Student: The target is a flagellar FlbD family protein from Pigmentibacter, possibly just one domain of it, and the binder is a nanobody.

Target sequence: MIKLTRIDGTEIFLNHMNIQWIECIPDTTITVMNGARIIVKEKIEEVLNLIRVELKIEQQLTVASPENYFLNTKFENEEKSSQKT

Starting design: DVQLVESGGGLVQAGGSLRVSCAASGRTDSILIVGWFRQAPGKEREFVAAIYWDDGTTYYADSVKGRFTISRDSAKNTVYLQMNSLKPEDTAVYYCAALAFDYDSRTGRVSKKVYWGQGTQVTVSS

In silico complex, binder last:
């Protein structure tokens, strides 16, 4: 989760793994996997930095493989058939 | 876009060493993490190791800790996987992958993308 500030000054905690893209129009607008759009005060570069830090923190706090960072892109579901254990 | 090309695979004796490479080109400044995965015939793709593009922080699967080392040469935009003390069960196609937030100037979007290489075969004979 990354902490962001909506344009009205309220806090939001966003699952960084759900981010599909980020735009500047002119405010930073984040589109997530379900199509929802969130407008935040942070600049694109600050959002990207928050993502980088969060990915590193999650790596340090878990023994699980980070393979999920490479999954769940907009096209991953069509390839990732049910490979069972 | 980012393009990834693996190389350095081959045949090696058990107990031997091999280094595979992943050369990145294109918008490599958009990369956040590069990972190595492997897939043996009849098995699911397995995570091997990852390196953070900006500071070189590394992570390893338990099955390869102490034997494999992931590293990066930022001057060449190349990620290496040094594989030591190789075992027959390390036999697989090794793939590199890059997690990136890639900028498209036509749309103004920075999009989450995963790029995969074609794979390189590593075969460990007993």
């Amino acid at each position: 989760m990354i902490k962001l500030t909506r344009i009205d000054g309220t806090e939001i905690f966003l699952n960084h793994m759900n981010i599909q893209w980020i735009e500047c129009i002119p405010d930073t607008t984040i589109t997530v996997m379900n199509g929802a759009r969130i407008i935040v005060k942070e600049k694109i570069e600050e959002v990207l930095n928050l993502i980088r830090v969060e990915l590193k923190i999650e790596q340090q706090l878990t023994v699980a493989s980070p393979e999920n960072y490479f999954l769940n892109t907009k096209f991953e579901n069509e390839e990732k058939s049910s490979q069972k254990t | 876009d980012v393009q990834l090309v693996e190389s350095g695979g081959g045949l090696v004796q058990a107990g031997g060493s091999l280094r595979v490479s992943c050369a990145a080109s294109g918008r490599t400044d958009s990369i956040l993490i590069v990972g190595w995965f492997r897939q043996a015939p009849g098995k699911e793709r397995e995570f091997v190791a990852a390196i953070y593009w900006d500071d070189g922080t590394t992570y390893y699967a338990d099955s390869v800790k102490g034997r494999f080392t992931i590293s990066r040469d930022s001057a060449k935009n190349t990620v290496y996987l040094q594989m030591n003390s190789l075992k027959p069960e390390d036999t697989a196609v090794y793939y590199c992958a890059a997690l990136a937030f890639d900028y498209d100037s036509r749309t103004g979007r920075v999009s989450k993308k995963v790029y995969w290489g074609q794979g390189t075969q590593v075969t460990v004979s007993s």

How does this design sit?

Tutor: The binding effects we discuss are computed from predicted structures, and neither has been measured. Numbering runs sequentially along each chain. CDR3 meets the target's Q20 to E23 strand and reaches its helical L48, I51 and F70. CDR1 and CDR2 cover target residues such as R52, L55, K56 and Q59, while framework phenylalanines lie against target P66, E67 and F70. This is our first template, the design that mutations are made on and compared with.

Student: What about V to Y at position 110 with V to R at position 114? V110 pairs its backbone with target I22 and touches target L48; V114 rests on target F70 and T73.

Tutor: The design comes out behind in the prediction. It has no reliable placement, so I can only suspect that larger side chains fit these sites poorly.

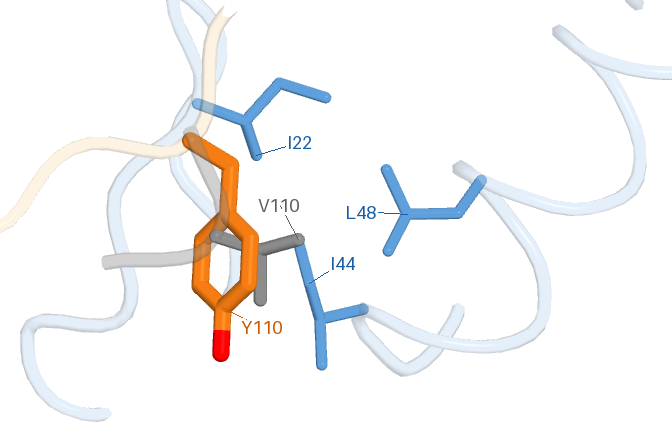
V to Y at position 110 near target I22, I44 and L48, with the old side chain gray, the new one orange and the target blue. These views use one predicted model apiece and draw its polar contacts as dashes; the text goes by what most predictions agree on, which may be fewer bonds.

Student: And Y to F at position 59 with V to S at position 110? Binder Y59 lies against target Q59 and P66, and V110 against target L48.

Tutor: A predicted loss. F59 keeps only target P66, and S110 retains the backbone bond but loses target L48. Either lost contact could be responsible.

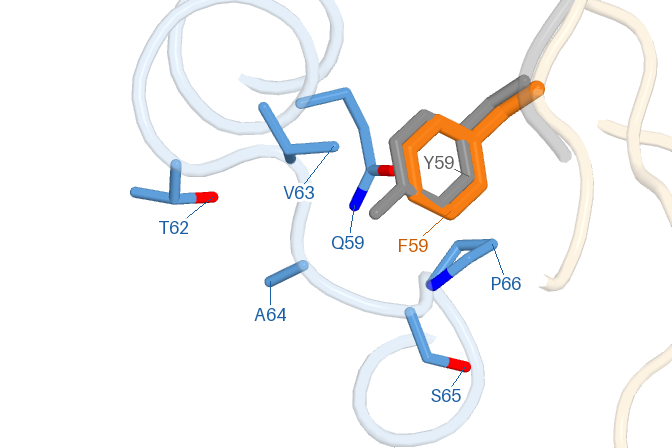
Y to F at position 59, near target Q59 and P66.

Student: Next is V to P at position 34 with A to F at position 97. V34 grazes target F70, and A97 sits against it.

Tutor: That falls far behind in the prediction, with no dependable pose. Proline may distort the binder's fold, or phenylalanine may crowd target F70.

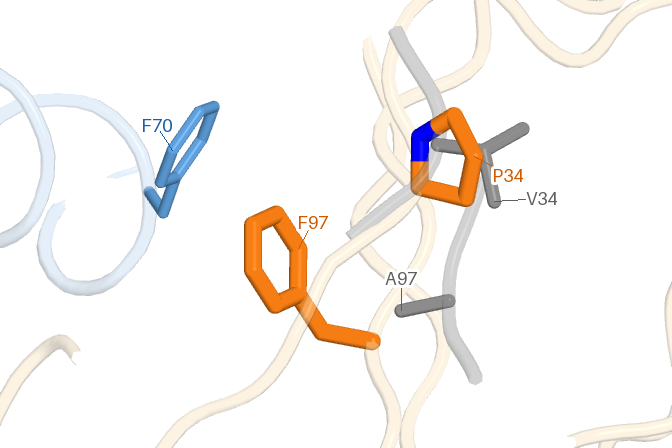
A to F at position 97 and V to P at position 34, beside target F70.

Student: What about R to L at position 109? The arginine lies along target W21 and forms a salt bridge with target E23.

Tutor: The predicted loss is large, and the placement becomes uncertain. Leucine cannot pair with glutamate, which suggests that arginine's charge and reach help anchor CDR3.

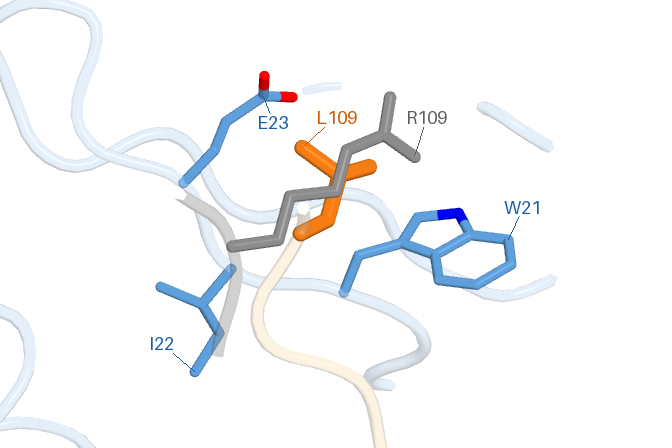
R to L at position 109, near target W21 and E23.

Student: And K to I at position 112? The lysine hydrogen-bonds to the backbone of target M17, and its own backbone pairs with target Q20.

Tutor: It comes out ahead in the prediction and becomes the template. I112 gives up those bonds and settles against target F75. The pose shifts: binder Y103, V110 and S111 gain target L48, I44 and W21 respectively, while binder F101 loses target I19. The added nonpolar contact probably outweighs the lost bonds.

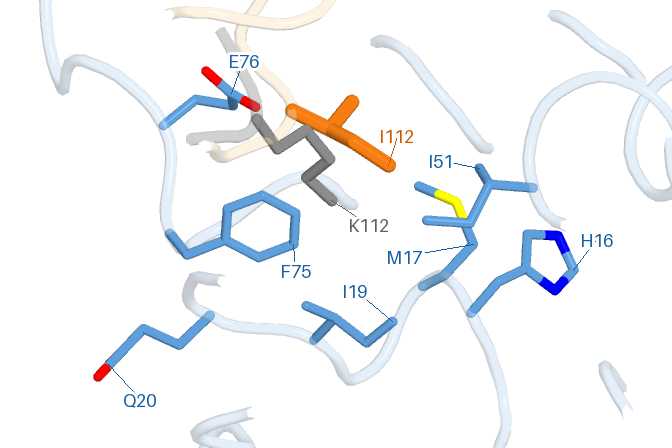
K to I at position 112, near target M17, Q20 and F75.

Student: With I112 in place, what about V to I at position 110? The valine now touches target I44 and L48 and still bonds to target I22.

Tutor: The prediction is essentially level, so the template stays. Isoleucine makes the same contacts, and its extra carbon seems to add little.

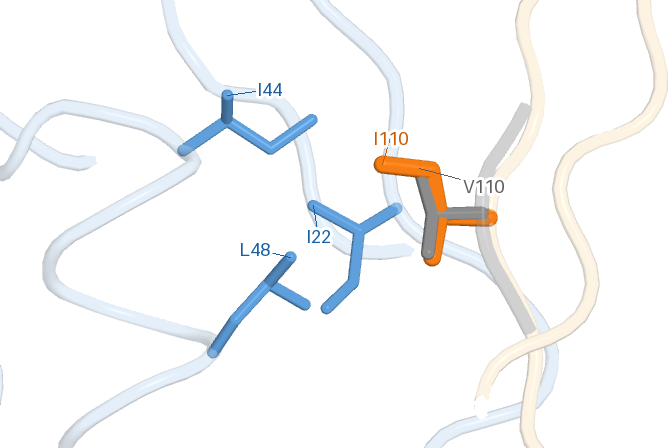
V to I at position 110, near target I22, I44 and L48.

Student: Then Y to D at position 52? The tyrosine covers target L55, K56, Q59 and P66, and hydrogen-bonds to that glutamine.

Tutor: This brings a predicted loss. D52 only brushes target K56 and Q59, and binder L32 and I33 lose target L55 and Y69 respectively. Binder Y59 gains a hydrogen bond to target Q59, but that apparently cannot replace the ring's broad coverage.

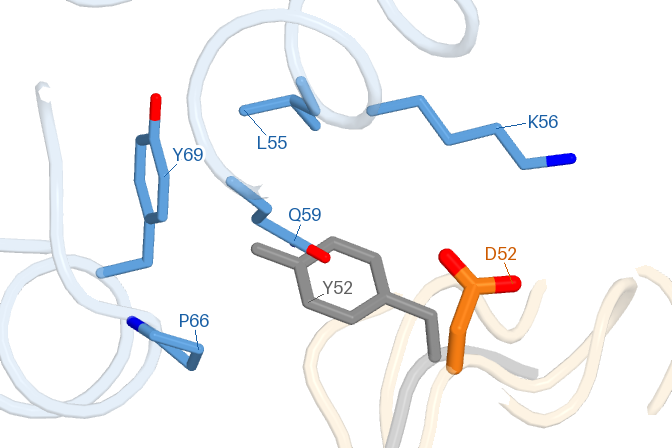
Y to D at position 52, near target L55, K56 and Q59.

Student: How about Y to H at position 59 with L to G at position 99? Y59 touches target Q59 and P66; L99 lies against target Y69 and F70.

Tutor: The pair comes out far behind in the prediction. H59 keeps only target P66, and G99 hardly reaches target F70. Stripping a leucine from an aromatic patch is plausibly costly, though histidine may contribute.

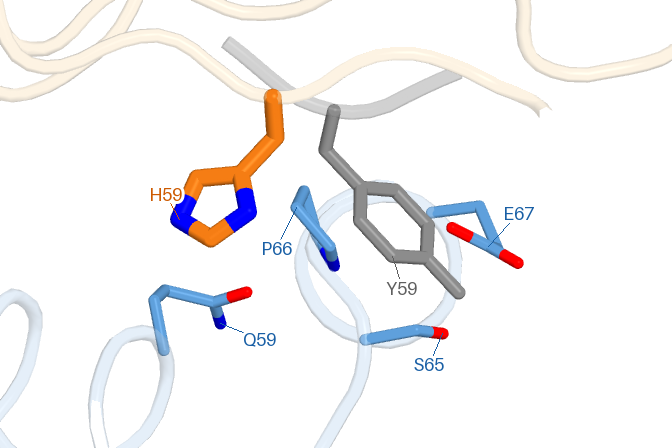
Y to H at position 59, near target Q59 and P66.

Student: And F to D at position 101 with K to R at position 113? F101 contacts target L48 and I51, and K113 contacts target E76.

Tutor: A large predicted loss, without a trustworthy pose. Putting a charge against nonpolar side chains looks the likelier cause, but the mutations are not separated.

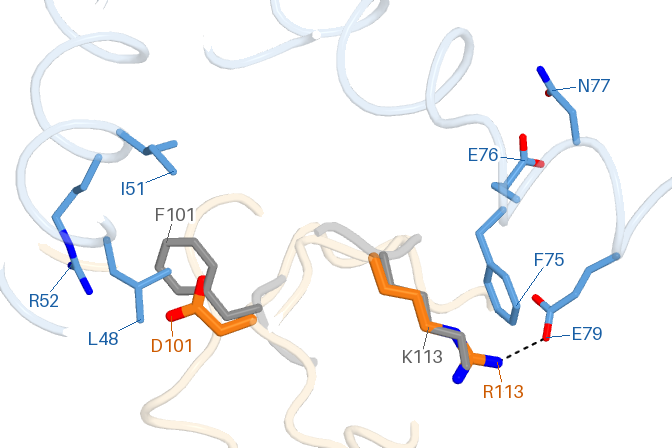
F to D at position 101 and K to R at position 113, near target L48, I51 and E76.

Student: What of D to K at position 54 with R to G at position 109? D54 forms a salt bridge with target R52, and R109 with target E23.

Tutor: The prediction puts this far behind. K54 finds no steady partner, G109 only skims target I22 and E23, and binder A50 loses target P66. Both salt bridges disappear, and either could matter.

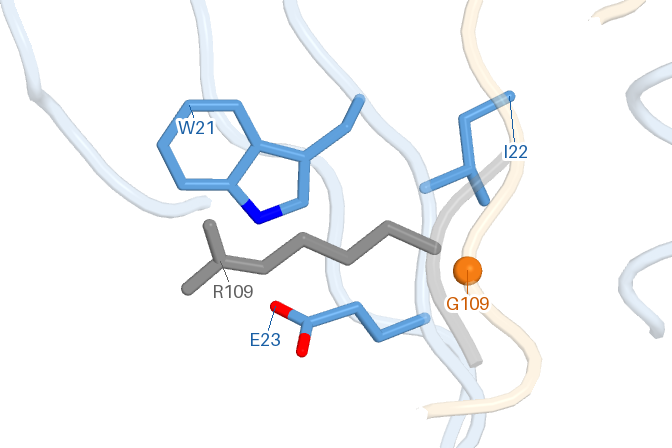
R to G at position 109, near target W21, I22 and E23.

Student: Next, Y to F at position 59 with L to D at position 99. The old residues touch target Q59 and P66, and target Y69 and F70, respectively.

Tutor: Together they give a predicted loss. F59 again keeps only target P66. D99 retains target F70 and hydrogen-bonds to target T73 but loses Y69, while binder V110 loses target I44. The new bond may not repay burying a charge.

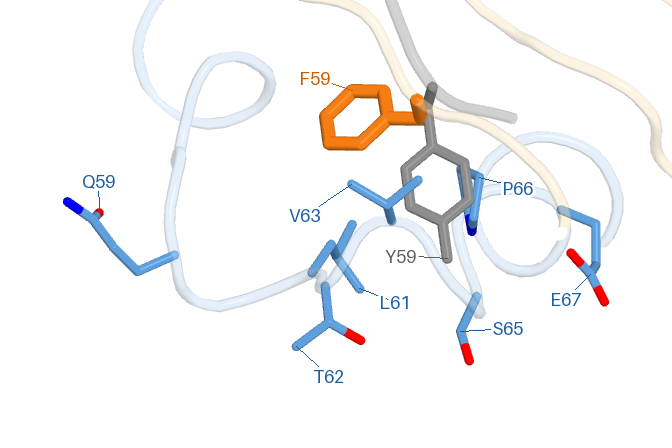
Y to F at position 59, near target Q59, P66 and E67.

Student: And V to L at position 110 with S to T at position 111? V110 contacts target I22, I44 and L48; S111 touches target W21 and F75.

Tutor: This design lands behind in the prediction. L110 keeps its contacts and fits more closely against target I22, but T111 loses target F75 and binder Y103 loses target L48. Extra bulk may displace neighboring parts of the loop.

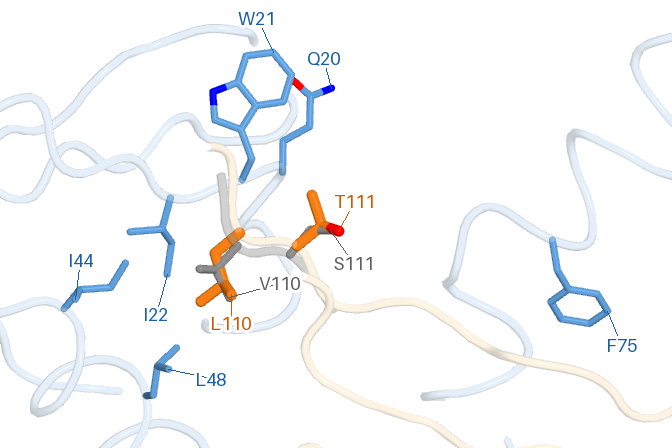
V to L at position 110 and S to T at position 111, near target W21, I22, L48 and F75.

Student: What about I to Q at position 33? The isoleucine rests on target Y69 and F70.

Tutor: There is no clear predicted change, and the template stays. Q33 keeps target F70, drops Y69 and hydrogen-bonds to target Q59. Binder Y52 trades its packing against target L55 and Q59 for a bond to the backbone of target R52, and binder W116 gains target L71. These exchanges seem to cancel.

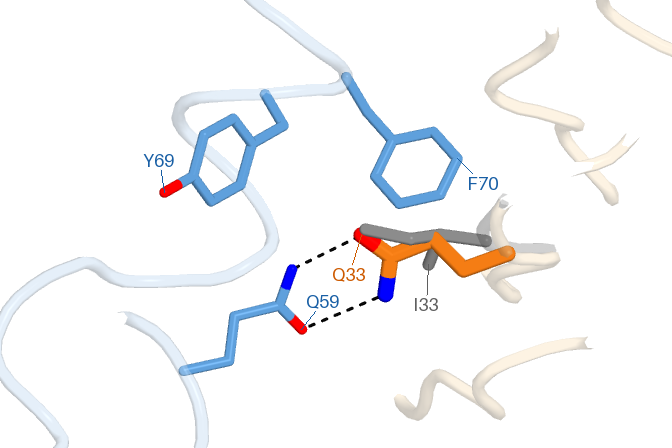
I to Q at position 33, near target Q59, Y69 and F70.

Student: Then Y to Q at position 59 with F to L at position 101? Y59 touches target Q59 and P66; F101 touches target L48 and I51.

Tutor: The result is a predicted loss. The new glutamine keeps only target P66, and L101 only target L48. The pose shifts and binder W116 reaches target L71, but the smaller side chains probably cover too little surface.

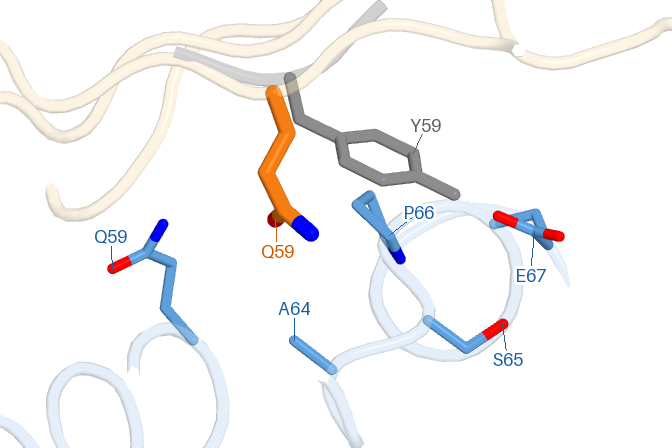
Y to Q at position 59, near target Q59 and P66.

Student: And Y to D at position 52 with K to P at position 113? Y52 spans target L55, K56, Q59 and P66, and K113 meets target E76.

Tutor: It comes out far behind in the prediction, with no settled placement. The aspartate alone costs less, so proline probably adds to the loss, perhaps by constraining CDR3.

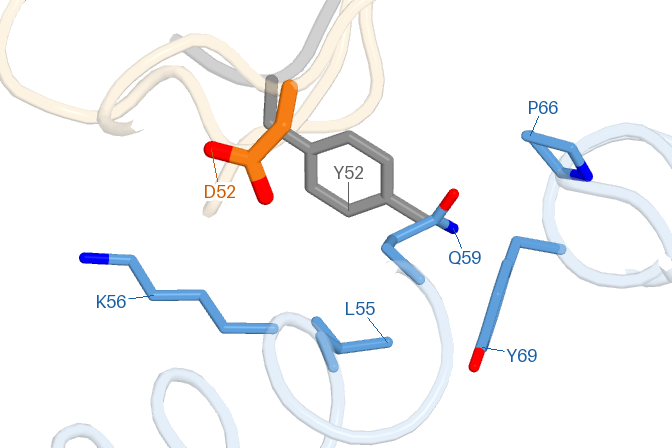
Y to D at position 52, near target L55, K56, Q59 and P66.

Student: What about G to L at position 35? The glycine is only just in contact with target F70.

Tutor: A predicted loss. L35 reaches target P66 and F70, but binder I33 loses target F70 and binder Y52 loses target L55. Filling that space seems to push the neighbors away.

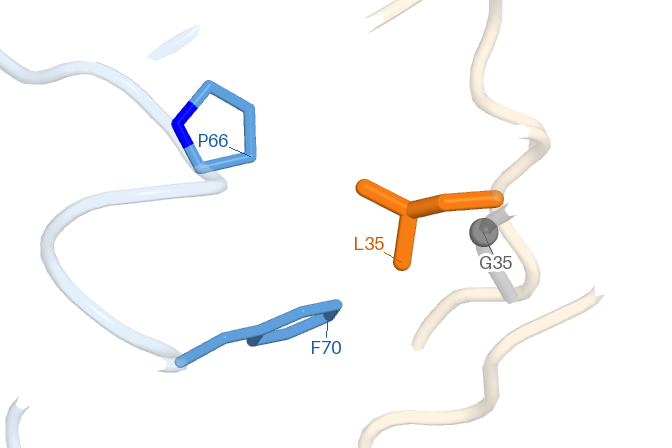
G to L at position 35, near target P66 and F70.

Student: And A to F at position 97 with V to T at position 110? A97 touches target F70, and V110 contacts target I22, I44 and L48.

Tutor: The predicted loss is large, and the pose is unreliable. Both designs with F97 fare this way, which hints at crowding, although neither isolates it. Threonine also brings a hydroxyl to a nonpolar site.

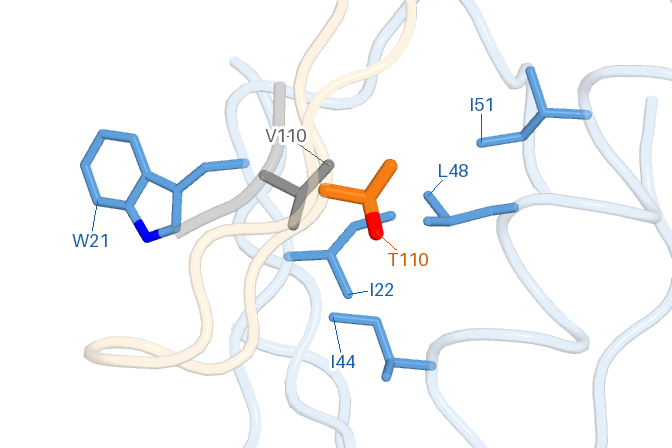
V to T at position 110, laid onto the template's pose near target I22, I44 and L48.

Student: How about D to E at position 29 with Y to F at position 52? D29 grazes target R52; Y52 covers target L55, K56, Q59 and P66 and bonds to the glutamine.

Tutor: This is about even with the template in the prediction and is not kept. E29 remains marginal. F52 holds target L55, K56 and Q59 without the hydrogen bond, and both it and binder A50 lose target P66. The ring appears to matter more than the hydroxyl.

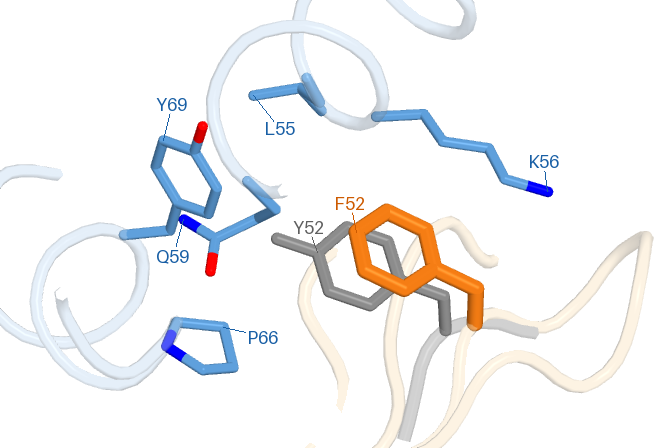
Y to F at position 52, near target L55, K56 and Q59.

Student: And I to Q at position 33 with Y to W at position 52? I33 touches target Y69 and F70, and Y52 covers target L55, K56, Q59 and P66.

Tutor: That gives a predicted gain and becomes the template. Q33 bonds to target Q59 and keeps F70, while W52 covers target L55, K56 and Q59. Binder W116 gains target L71, though binder L32 loses target L55 and binder Y59 loses target P66. Since Q33 alone is neutral, tryptophan probably helps, perhaps by preserving packing that tyrosine loses beside the glutamine. The gain may need both.

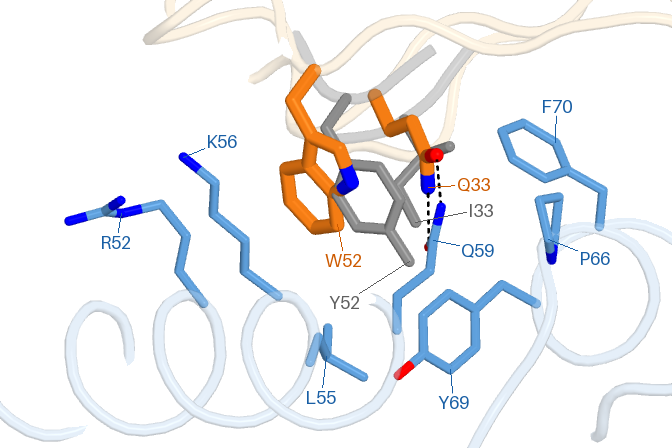
Y to W at position 52 and I to Q at position 33, near target L55, K56, Q59 and F70.

Student: Which design is best overall?

Tutor: That one, carrying Q33, W52 and I112. It comes out far ahead of the start in the prediction, with a confidently modelled interface.

Final design: DVQLVESGGGLVQAGGSLRVSCAASGRTDSILQVGWFRQAPGKEREFVAAIWWDDGTTYYADSVKGRFTISRDSAKNTVYLQMNSLKPEDTAVYYCAALAFDYDSRTGRVSIKVYWGQGTQVTVSS

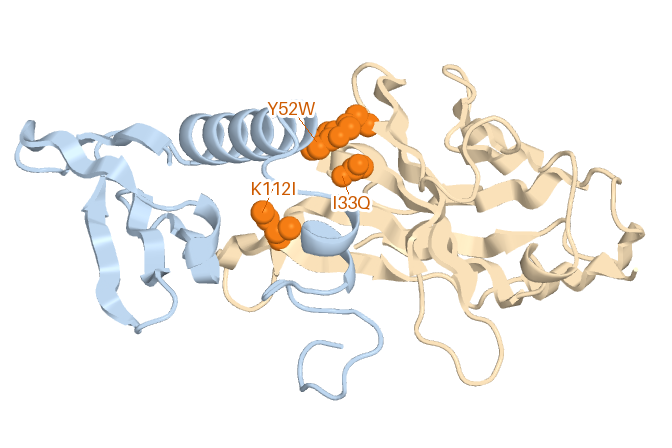
The whole final complex, with the target pale blue, the binder pale orange and the side chains that differ from the start as orange spheres.

Student: So what does this target want from a binder?

Tutor: The predictions favor an aromatic ring at binder position 52 over target L55, K56 and Q59, ideally tryptophan paired with Q33. In CDR3 they favor arginine at 109 for target W21 and E23, valine or isoleucine at 110 for target I44 and L48, and isoleucine at 112 for target F75.

Less certainly, because they are only changed in pairs, the predictions support keeping binder L99 and F101 on their nonpolar patches, Y59 beside target Q59, and D54 opposite target R52 and K56. They disfavor bulk near target F70 at binder position 35 and probably 97, aspartate in place of large hydrophobic side chains, and possibly proline at 34 or 113.